# Side-chain replacements in a minibinder against a NUDIX hydrolase

The site on this NUDIX hydrolase, from a Leptospiraceae bacterium, is a stretch of strands and loops where acidic, basic and hydrophobic side chains lie close together. A binder, here a helical one of 90 residues, must cover this mixed surface without stranding polar groups away from water. All structures and outcomes below are computer predictions, not measurements.

Target sequence: MAPGFFQITLKVFLVNADRDLLVLRDAKQQCGDLPGGRLDPGEIYQPFTRSIERELREELGTRWKYRLIDTQQPCFVFPHFIQESDSEALGLAFRAEYLSGDLTLSDEHDRMEWVSLSDYDPRGYFPAYLVDAVLEFQKSYASGLRNGYEAD

Starting binder: GEEAKRRYMKRVAKNLITSLRQELKRGDMDSEAFEEFKSELEDFLEKLRENPSFEELKDELFKIIEQLAKRSKFPDYYKYLLKRAKRKLR

Here is the predicted structure of the unmutated complex.
């Protein structure tokens, strides 16, 4: 059996000072989504930060400030699915902190919400292939808060 | 706390204006309805800045979302949002 072929997608877990997570809604599929997306051709040869910054600029605009957290490696990896191409992907999870400013949605999304990390249930809003990633982040974030300093 | 709930209400109102703008751009909301709801949300944001009663602010926000649920092409989204807002602001 030949090795599998998988796309790479980056997803950004953007958290604000109230410990809320930014969730989006895919305008075409009408389901939960996170900022981010597939690597463009050639991007595998550059730091993830450049790809993350491109996705955040494209999807949330340029009139806001954020801080990327531990961008050397993803927080975790997860199985993902690309609906456009009906294909499997490897998801790479990254964390960012919202600092200030106005988010401006691209045409890809028609909603945005801030949801509490401590009691949000992604089931019923996110597609099944993203539910576990959101739950994993909630679990990982809760563990870090018990052992560390909360971001300002 | 009350300050966190006020920040939440402010975020919801601003994000609703974004949602209305996206609906208008896609042709899913007519311009008269858009201007009506946008005006109500802008008035709400001004009242929030003036620090009126929390219960009155909460009730006003719920009424706006309820009207969106009745009149929008996406009633399920606004019903979902209302449920979450009621839980957050209880």
């Amino acid at each position: 059996m030949a090795p599998g072929f998988f796309q790479i997608t980056l997803k950004v877990f953007l958290v604000n000072a109230d410990r809320d997570l930014l969730v989006l809604r895919d305008a075409k599929q009408q389901c939960g989504d996170l900022p981010g997306g597939r690597l463009d051709p050639g991007e595998i040869y550059q730091p993830f930060t450049r790809s993350i910054e491109r996705e955040l600029r494209e999807e949330l605009g340029t009139r806001w400030k954020y801080r990327l957290i531990d961008t050397q490696q993803p927080c975790f990896v997860f199985p993902h699915f690309i609906q456009e191409s009906d294909s499997e992907a490897l998801g790479l999870a990254f964390r960012a902190e919202y600092l200030s400013g106005d988010l401006t949605l691209s045409d890809e999304h028609d909603r945005m919400e801030w949801v509490s990390l401590s009691d949000y249930d992604p089931r019923g809003y996110f597609p099944a292939y993203l539910v576990d990633a959101v739950l994993e982040f909630q679990k990982s974030y809760a563990s870090g808060l018990r052992n560390g300093y909360e971001a300002d | 706390g009350e300050e966190a709930k006020r920040r939440y209400m402010k975020r919801v109102a601003k994000n609703l204006i974004t949602s209305l703008r996206q609906e208008l751009k896609r042709g899913d909301m007519d311009s008269e309805a858009f201007e009506e709801f946008k005006s109500e949300l802008e008035d709400f944001l001004e009242k929030l800045r003036e620090n009126p009663s929390f219960e009155e602010l909460k009730d006003e926000l719920f009424k706006i979302i309820e009207q969106l649920a009745k009149r929008s092409k996406f009633p399920d989204y606004y019903k979902y949002l209302l449920k979450r807002a009621k839980r957050k602001l209880r």

The starting design, which is the current lead until outranked, faces the site with helices 1 and 4. Residues belong to the binder unless marked as the target's.

Trial 1. Gln22 to Lys with Arg87 to Asp ranks far lower. In helix 1, Gln22 hydrogen-bonds to the backbone of target Ser106 and His109. Lys trades the His109 bond for one to target Leu105 and adds a salt bridge to target Asp107. Position 87 has no lasting contact either way, so the contacts do not explain the drop.

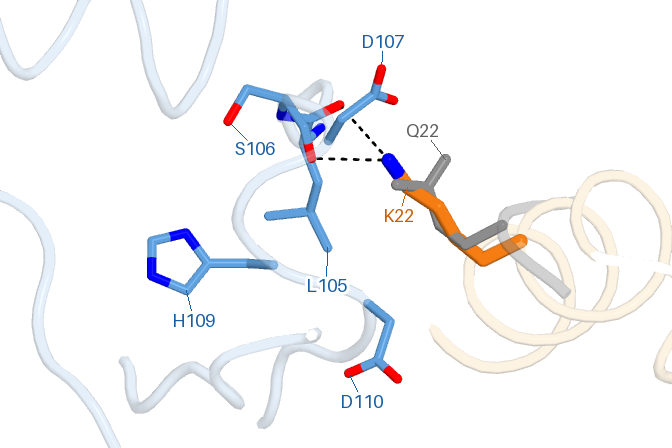
Gln22 to Lys near target Leu105, Ser106, Asp107, His109 and Asp110, with the old side chain gray, the new one orange and target residues blue. Throughout, dashed lines are the polar contacts of just the one model drawn; a bond that most other predictions lack is treated as absent in the text.

Trial 2. Thr18 to Ile with Tyr77 to Gly ranks much lower, and no reliable binding position emerges. In the lead, Thr18 rests on target Leu105 and Met112, and Tyr77 of helix 4 on target Arg111. Gly removes that ring and tends to weaken helices, though Ile may also contribute.

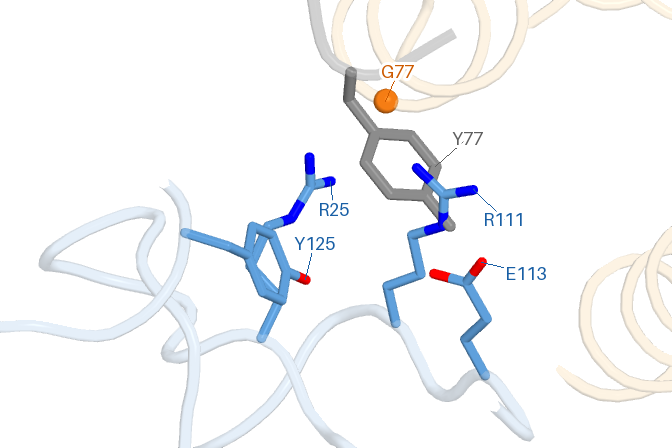
Tyr77 to Gly near target Arg25, Arg111, Glu113 and Tyr125.

Trial 3. Glu23 to Ser with Leu81 to Arg is predicted to diminish binding sharply, leaving the binder's placement uncertain. Ser cannot reproduce the salt bridge from Glu23 to target Arg111, a plausible cost. Leu81 only grazes target Glu113, and its share is unknown.

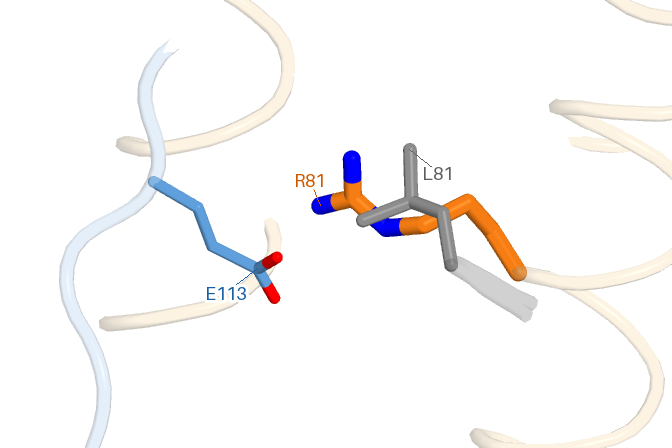
Leu81 to Arg beside target Glu113.

Trial 4. Arg26 to Lys with Pro52 to Ala ranks far lower, with no dependable docking. Arg26 merely brushes target Ala27 and Asp107, and Pro52 lies in a loop without stable target contact. The contacts offer no explanation.

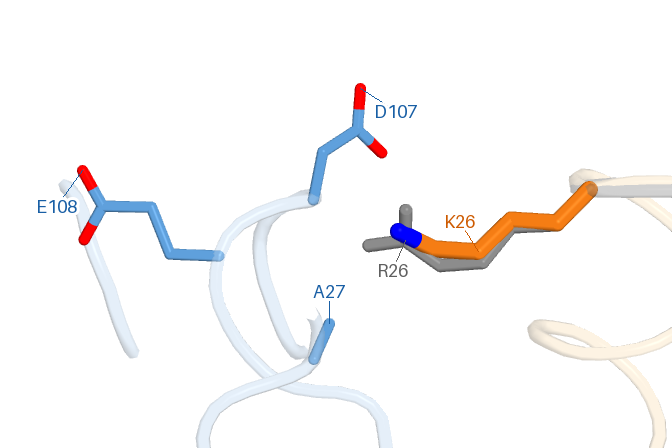
Arg26 to Lys, overlaid on the earlier pose, near target Ala27, Asp107 and Glu108.

Trial 5. Ser19 to Asn with Gln22 to Ile is predicted to boost binding. Asn19 keeps contact with target Arg111 and adds a hydrogen bond to the target Met112 backbone. Ile22 gives up Gln's backbone bonds and lies against target Leu105, Asp110 and Met112, a largely nonpolar patch that plausibly suits it. The binder shifts: Asn15 moves from target Met112 to Glu113 and the Trp114 backbone, Phe74 reaches target Arg111, and Arg7 and Arg11 lose their salt bridges to target Asp18. Both replacements enter the current lead, and neither can be credited alone.

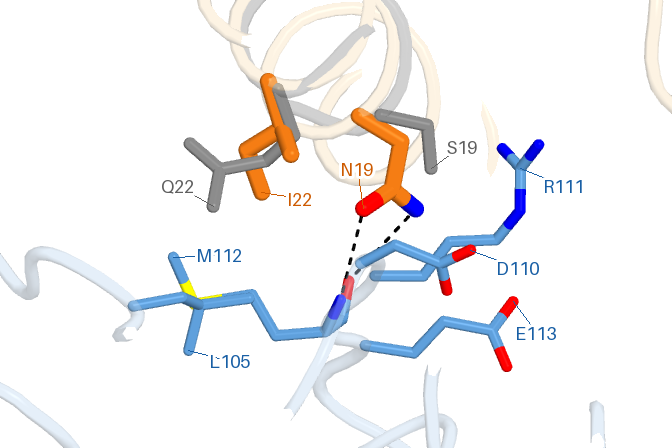
Gln22 to Ile and Ser19 to Asn, with the old binder overlaid on the new pose, near target Leu105 and Asp110 through Glu113.

Trial 6. Ile22 to Met with Tyr77 to Glu ranks much lower and yields no credible complex. In the lead, Tyr77 lies against target Arg25, Arg111 and Tyr125 and hydrogen-bonds to target Glu113. Glu would remove the ring and bring like charges together, while flexible Met may fit the Leu105 patch of the target less well.

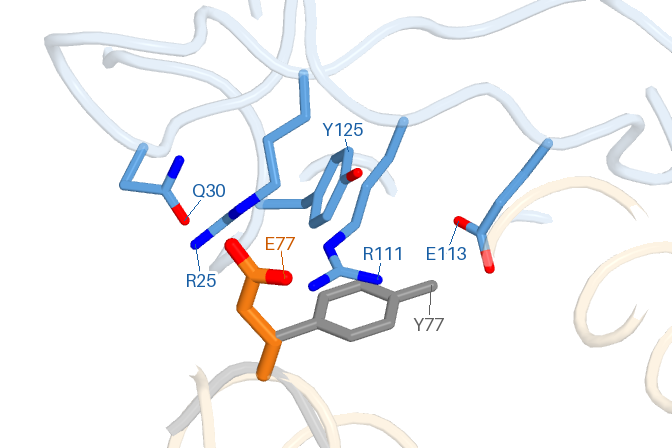
Tyr77 to Glu, overlaid on the earlier pose, near target Arg25, Arg111, Glu113 and Tyr125.

Trial 7. Ile64 to Ala with Tyr77 to Phe ranks higher, and both are carried forward. Phe77 loses the hydrogen bond but still lies against target Arg25, Arg111 and Glu113, suggesting that the ring matters more than the hydroxyl. Position 64, in helix 3, stays clear of the target, although an indirect effect is possible.

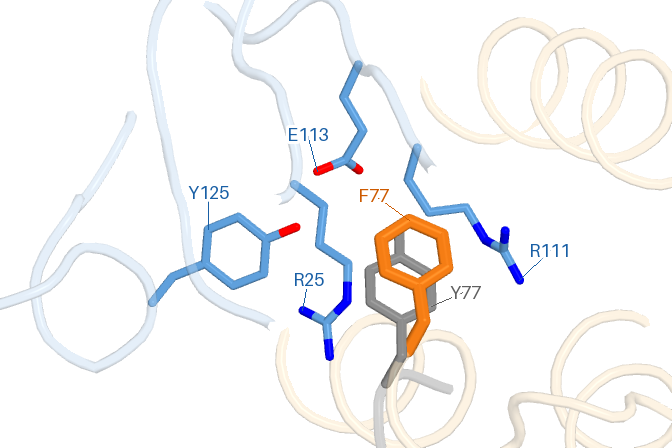
Tyr77 to Phe among target Arg25, Arg111, Glu113 and Tyr125.

Trial 8. Tyr78 to Lys with Arg84 to Gln is predicted to diminish binding greatly. Lys78 loses a light contact with target Arg111, whose charge may repel it. Gln84 forfeits the salt bridge to target Glu113 and only skims target Asp121. Phe77 also parts from target Arg25, so helix 4 appears less well seated.

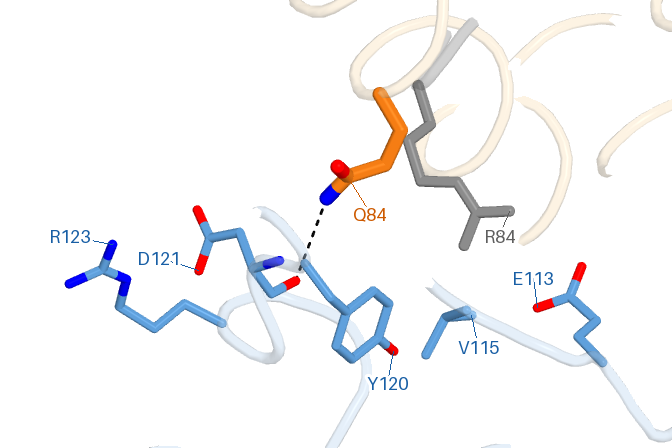
Arg84 to Gln near target Glu113, Val115, Tyr120, Asp121 and Arg123.

Trial 9. With Glu23 to Gln and Phe77 to Arg, the design ranks far lower and has no well-defined placement. Gln removes the charge that pairs with target Arg111, and Arg77 would put a positive charge beside target Arg25 and Arg111. Either could be responsible.

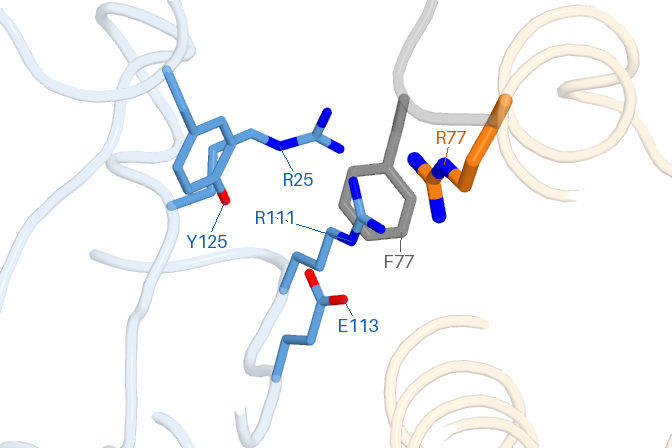
Phe77 to Arg among target Arg25, Arg111, Glu113 and Tyr125.

Trial 10. Arg26 to Val with Lys88 to Leu ranks much lower, and the complex becomes uncertain. In the lead, Arg26 touches target Asp110, while Lys88 forms a salt bridge and a backbone hydrogen bond with target Asp119. Both new side chains are shorter and nonpolar, and their effects cannot be separated.

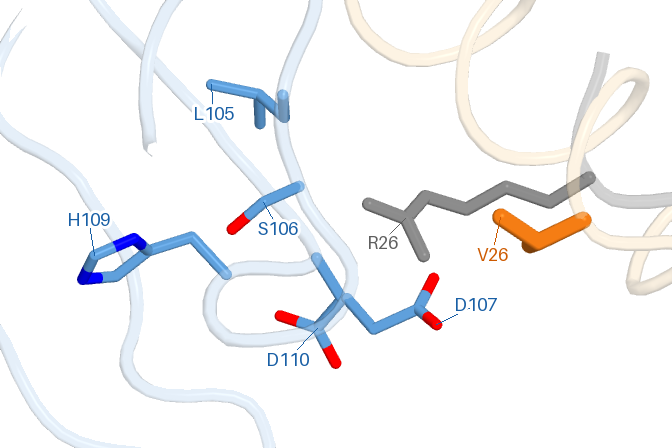
Arg26 to Val near target Leu105, Ser106, Asp107, His109 and Asp110.

Trial 11. Glu23 to Asp alone is predicted to boost binding and joins the current lead. The shorter acid keeps the salt bridge to target Arg111 but no longer rests against that residue. Arg26 gains a hydrogen bond to the target Leu105 backbone, Phe74 meets target Asp110, and Tyr78 hydrogen-bonds to target Arg111. Holding the same charge on a shorter tether may let these neighbors settle closer.

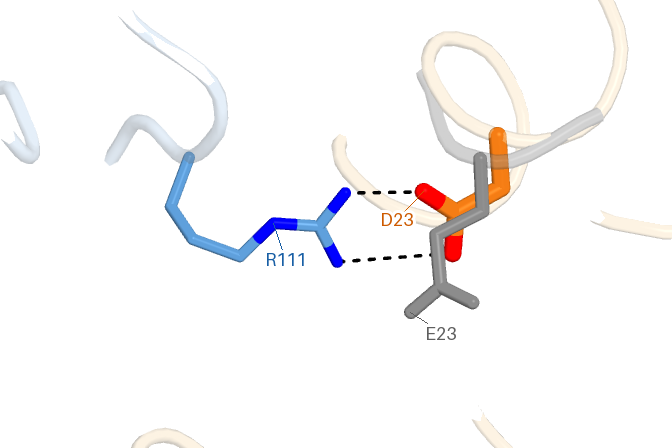
Glu23 to Asp beside target Arg111.

Trial 12. Asn15 to Tyr ranks far lower, with no trustworthy binding position. Asn15 sits against target Glu113 and hydrogen-bonds to the target Trp114 backbone. This single replacement suggests that a bulky ring cannot stand in for a small amide so close to the strand.

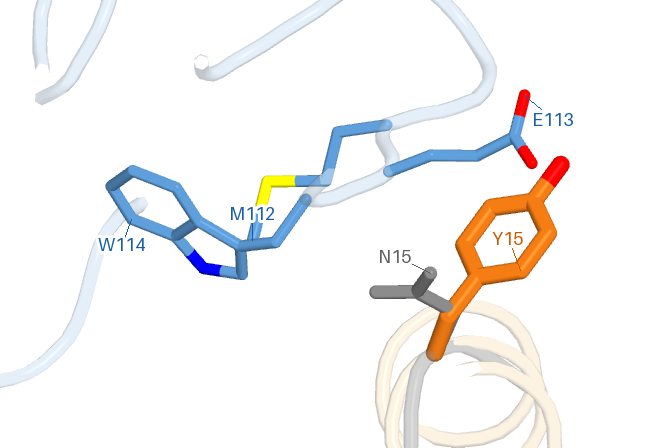
Asn15 to Tyr, overlaid on the earlier pose, near target Met112, Glu113 and Trp114.

Trial 13. Lys88 to Ile leaves the ranking essentially unchanged and is not adopted. The salt bridge to target Asp119 disappears and nothing replaces it. That pairing thus seems dispensable, which casts more suspicion on Val26 in trial 10.

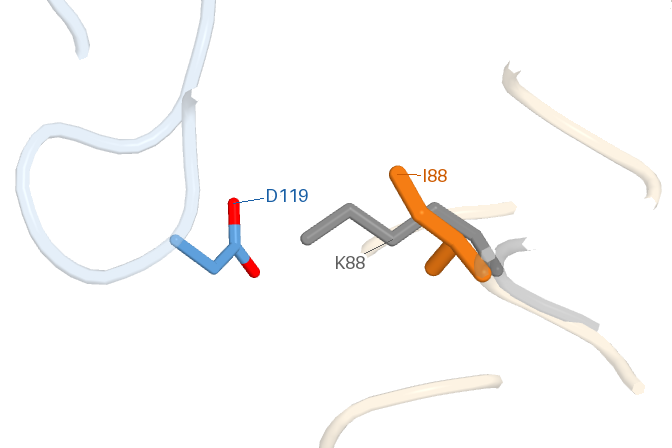
Lys88 to Ile beside target Asp119.

Trial 14. Asn19 to Trp with Leu81 to Ile is predicted to diminish binding severely. Trp19 retains the contacts with target Arg111 and the Met112 backbone and reaches target Glu113, which Ile81 no longer grazes. Asn15 gains a hydrogen bond to target Glu113 and Arg26 a salt bridge to target Asp107, but Arg11 stops resting on target Asp20, Trp114 and Val115. The large indole may lever that end of helix 1 away.

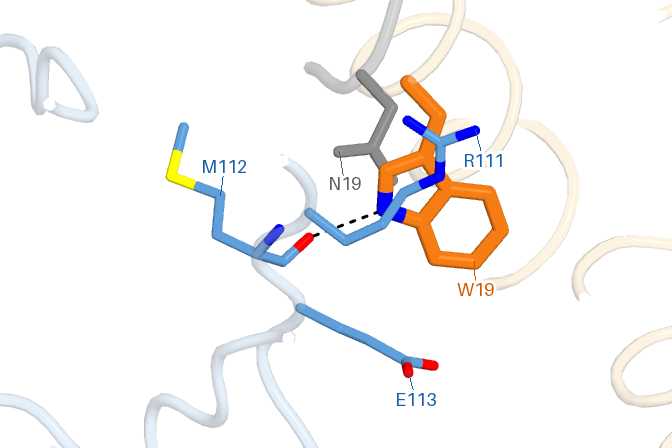
Asn19 to Trp near target Arg111, Met112 and Glu113.

Trial 15. Phe77 to His with Arg84 to Tyr ranks about level with the current lead, which stays. His77 keeps a ring against target Arg25 and Arg111 and hydrogen-bonds to target Glu113 and Tyr125. Tyr84 exchanges the salt bridge to target Glu113 for contact with target Tyr120 and the Asp121 backbone, while Tyr80 gains target Arg123 and Gly124. Gains and losses may cancel.

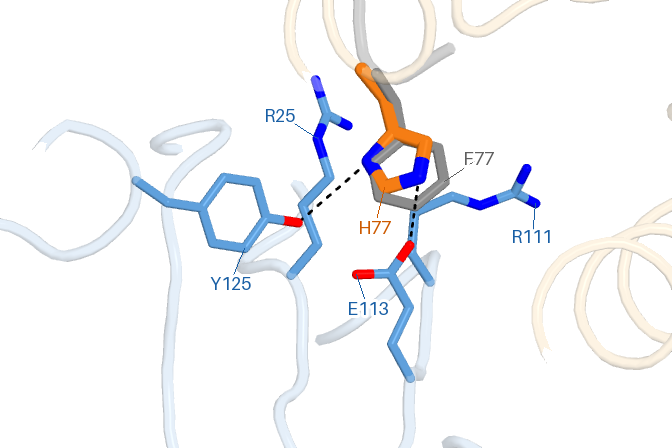
Phe77 to His among target Arg25, Arg111, Glu113 and Tyr125.

Trial 16. Arg11 to Thr with Asn15 to Trp ranks much lower. Arg11 spans target Trp114, Val115 and Ser116 and pairs with target Asp20, whereas Thr hardly reaches the surface. Trp15 touches target Met112 through Trp114 but loses the backbone hydrogen bond. Both losses may count, and the second is consistent with trial 12.

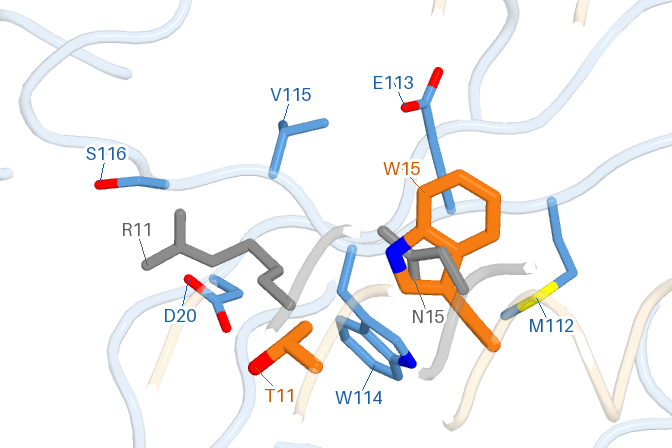
Asn15 to Trp and Arg11 to Thr near target Asp20 and Met112 through Ser116.

Trial 17. Asn19 to Asp with Phe74 to Tyr ranks far lower. Asp19 still contacts target Arg111 and the Met112 backbone, and Tyr74, in a loop, still touches target Asp110 and Arg111. Only the contact between Phe77 and target Glu113 is lost, which scarcely explains so large a fall.

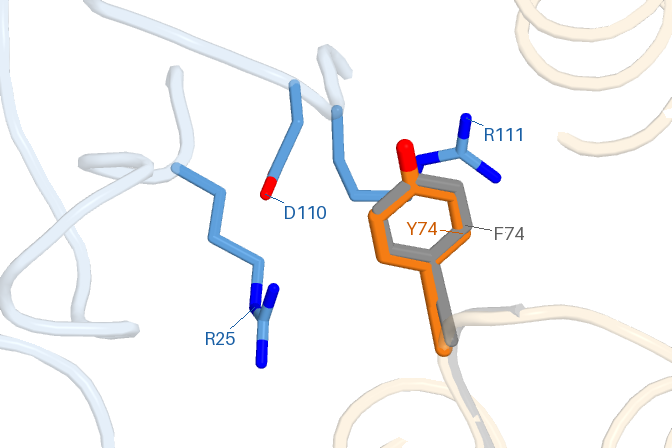
Phe74 to Tyr near target Arg25, Asp110 and Arg111.

The best design is that of trial 11, carrying Asn19, Ile22, Asp23, Ala64 and Phe77. It ranks far higher than the start, and its interface is predicted with confidence.

Final binder: GEEAKRRYMKRVAKNLITNLRIDLKRGDMDSEAFEEFKSELEDFLEKLRENPSFEELKDELFKAIEQLAKRSKFPDFYKYLLKRAKRKLR

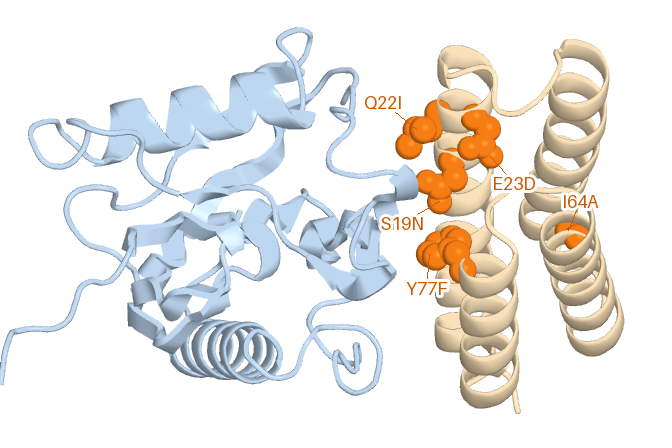
The final complex, with the target pale blue, the binder pale orange and side chains that differ from the start as orange spheres.

The predictions favor a helix 1 that follows the target strand from Arg111 to Ser116. Small neutral amides at binder positions 15 and 19 bond to the backbone of target Trp114 and Met112. Arg11 pairs with target Asp20, Thr18 and Ile22 rest on target Met112 and Leu105, and Arg26 bonds to the backbone of the adjoining loop.

Target Arg111 is the hub, and it is best met by a short acid at binder position 23, with Phe74, Tyr78 and an aromatic ring at 77 around it. Along helix 4, Tyr80 meets target Tyr125 and Arg84 pairs with target Glu113, though Tyr84 is tolerated alongside His77 and the salt bridge from Lys88 appears optional.

The predictions disfavor bulky rings at position 15. On the weaker evidence of paired replacements, they also disfavor Trp or Asp at 19, loss of the acid at 23, Gly or a charged side chain at 77, and removal of Arg11 or Arg26.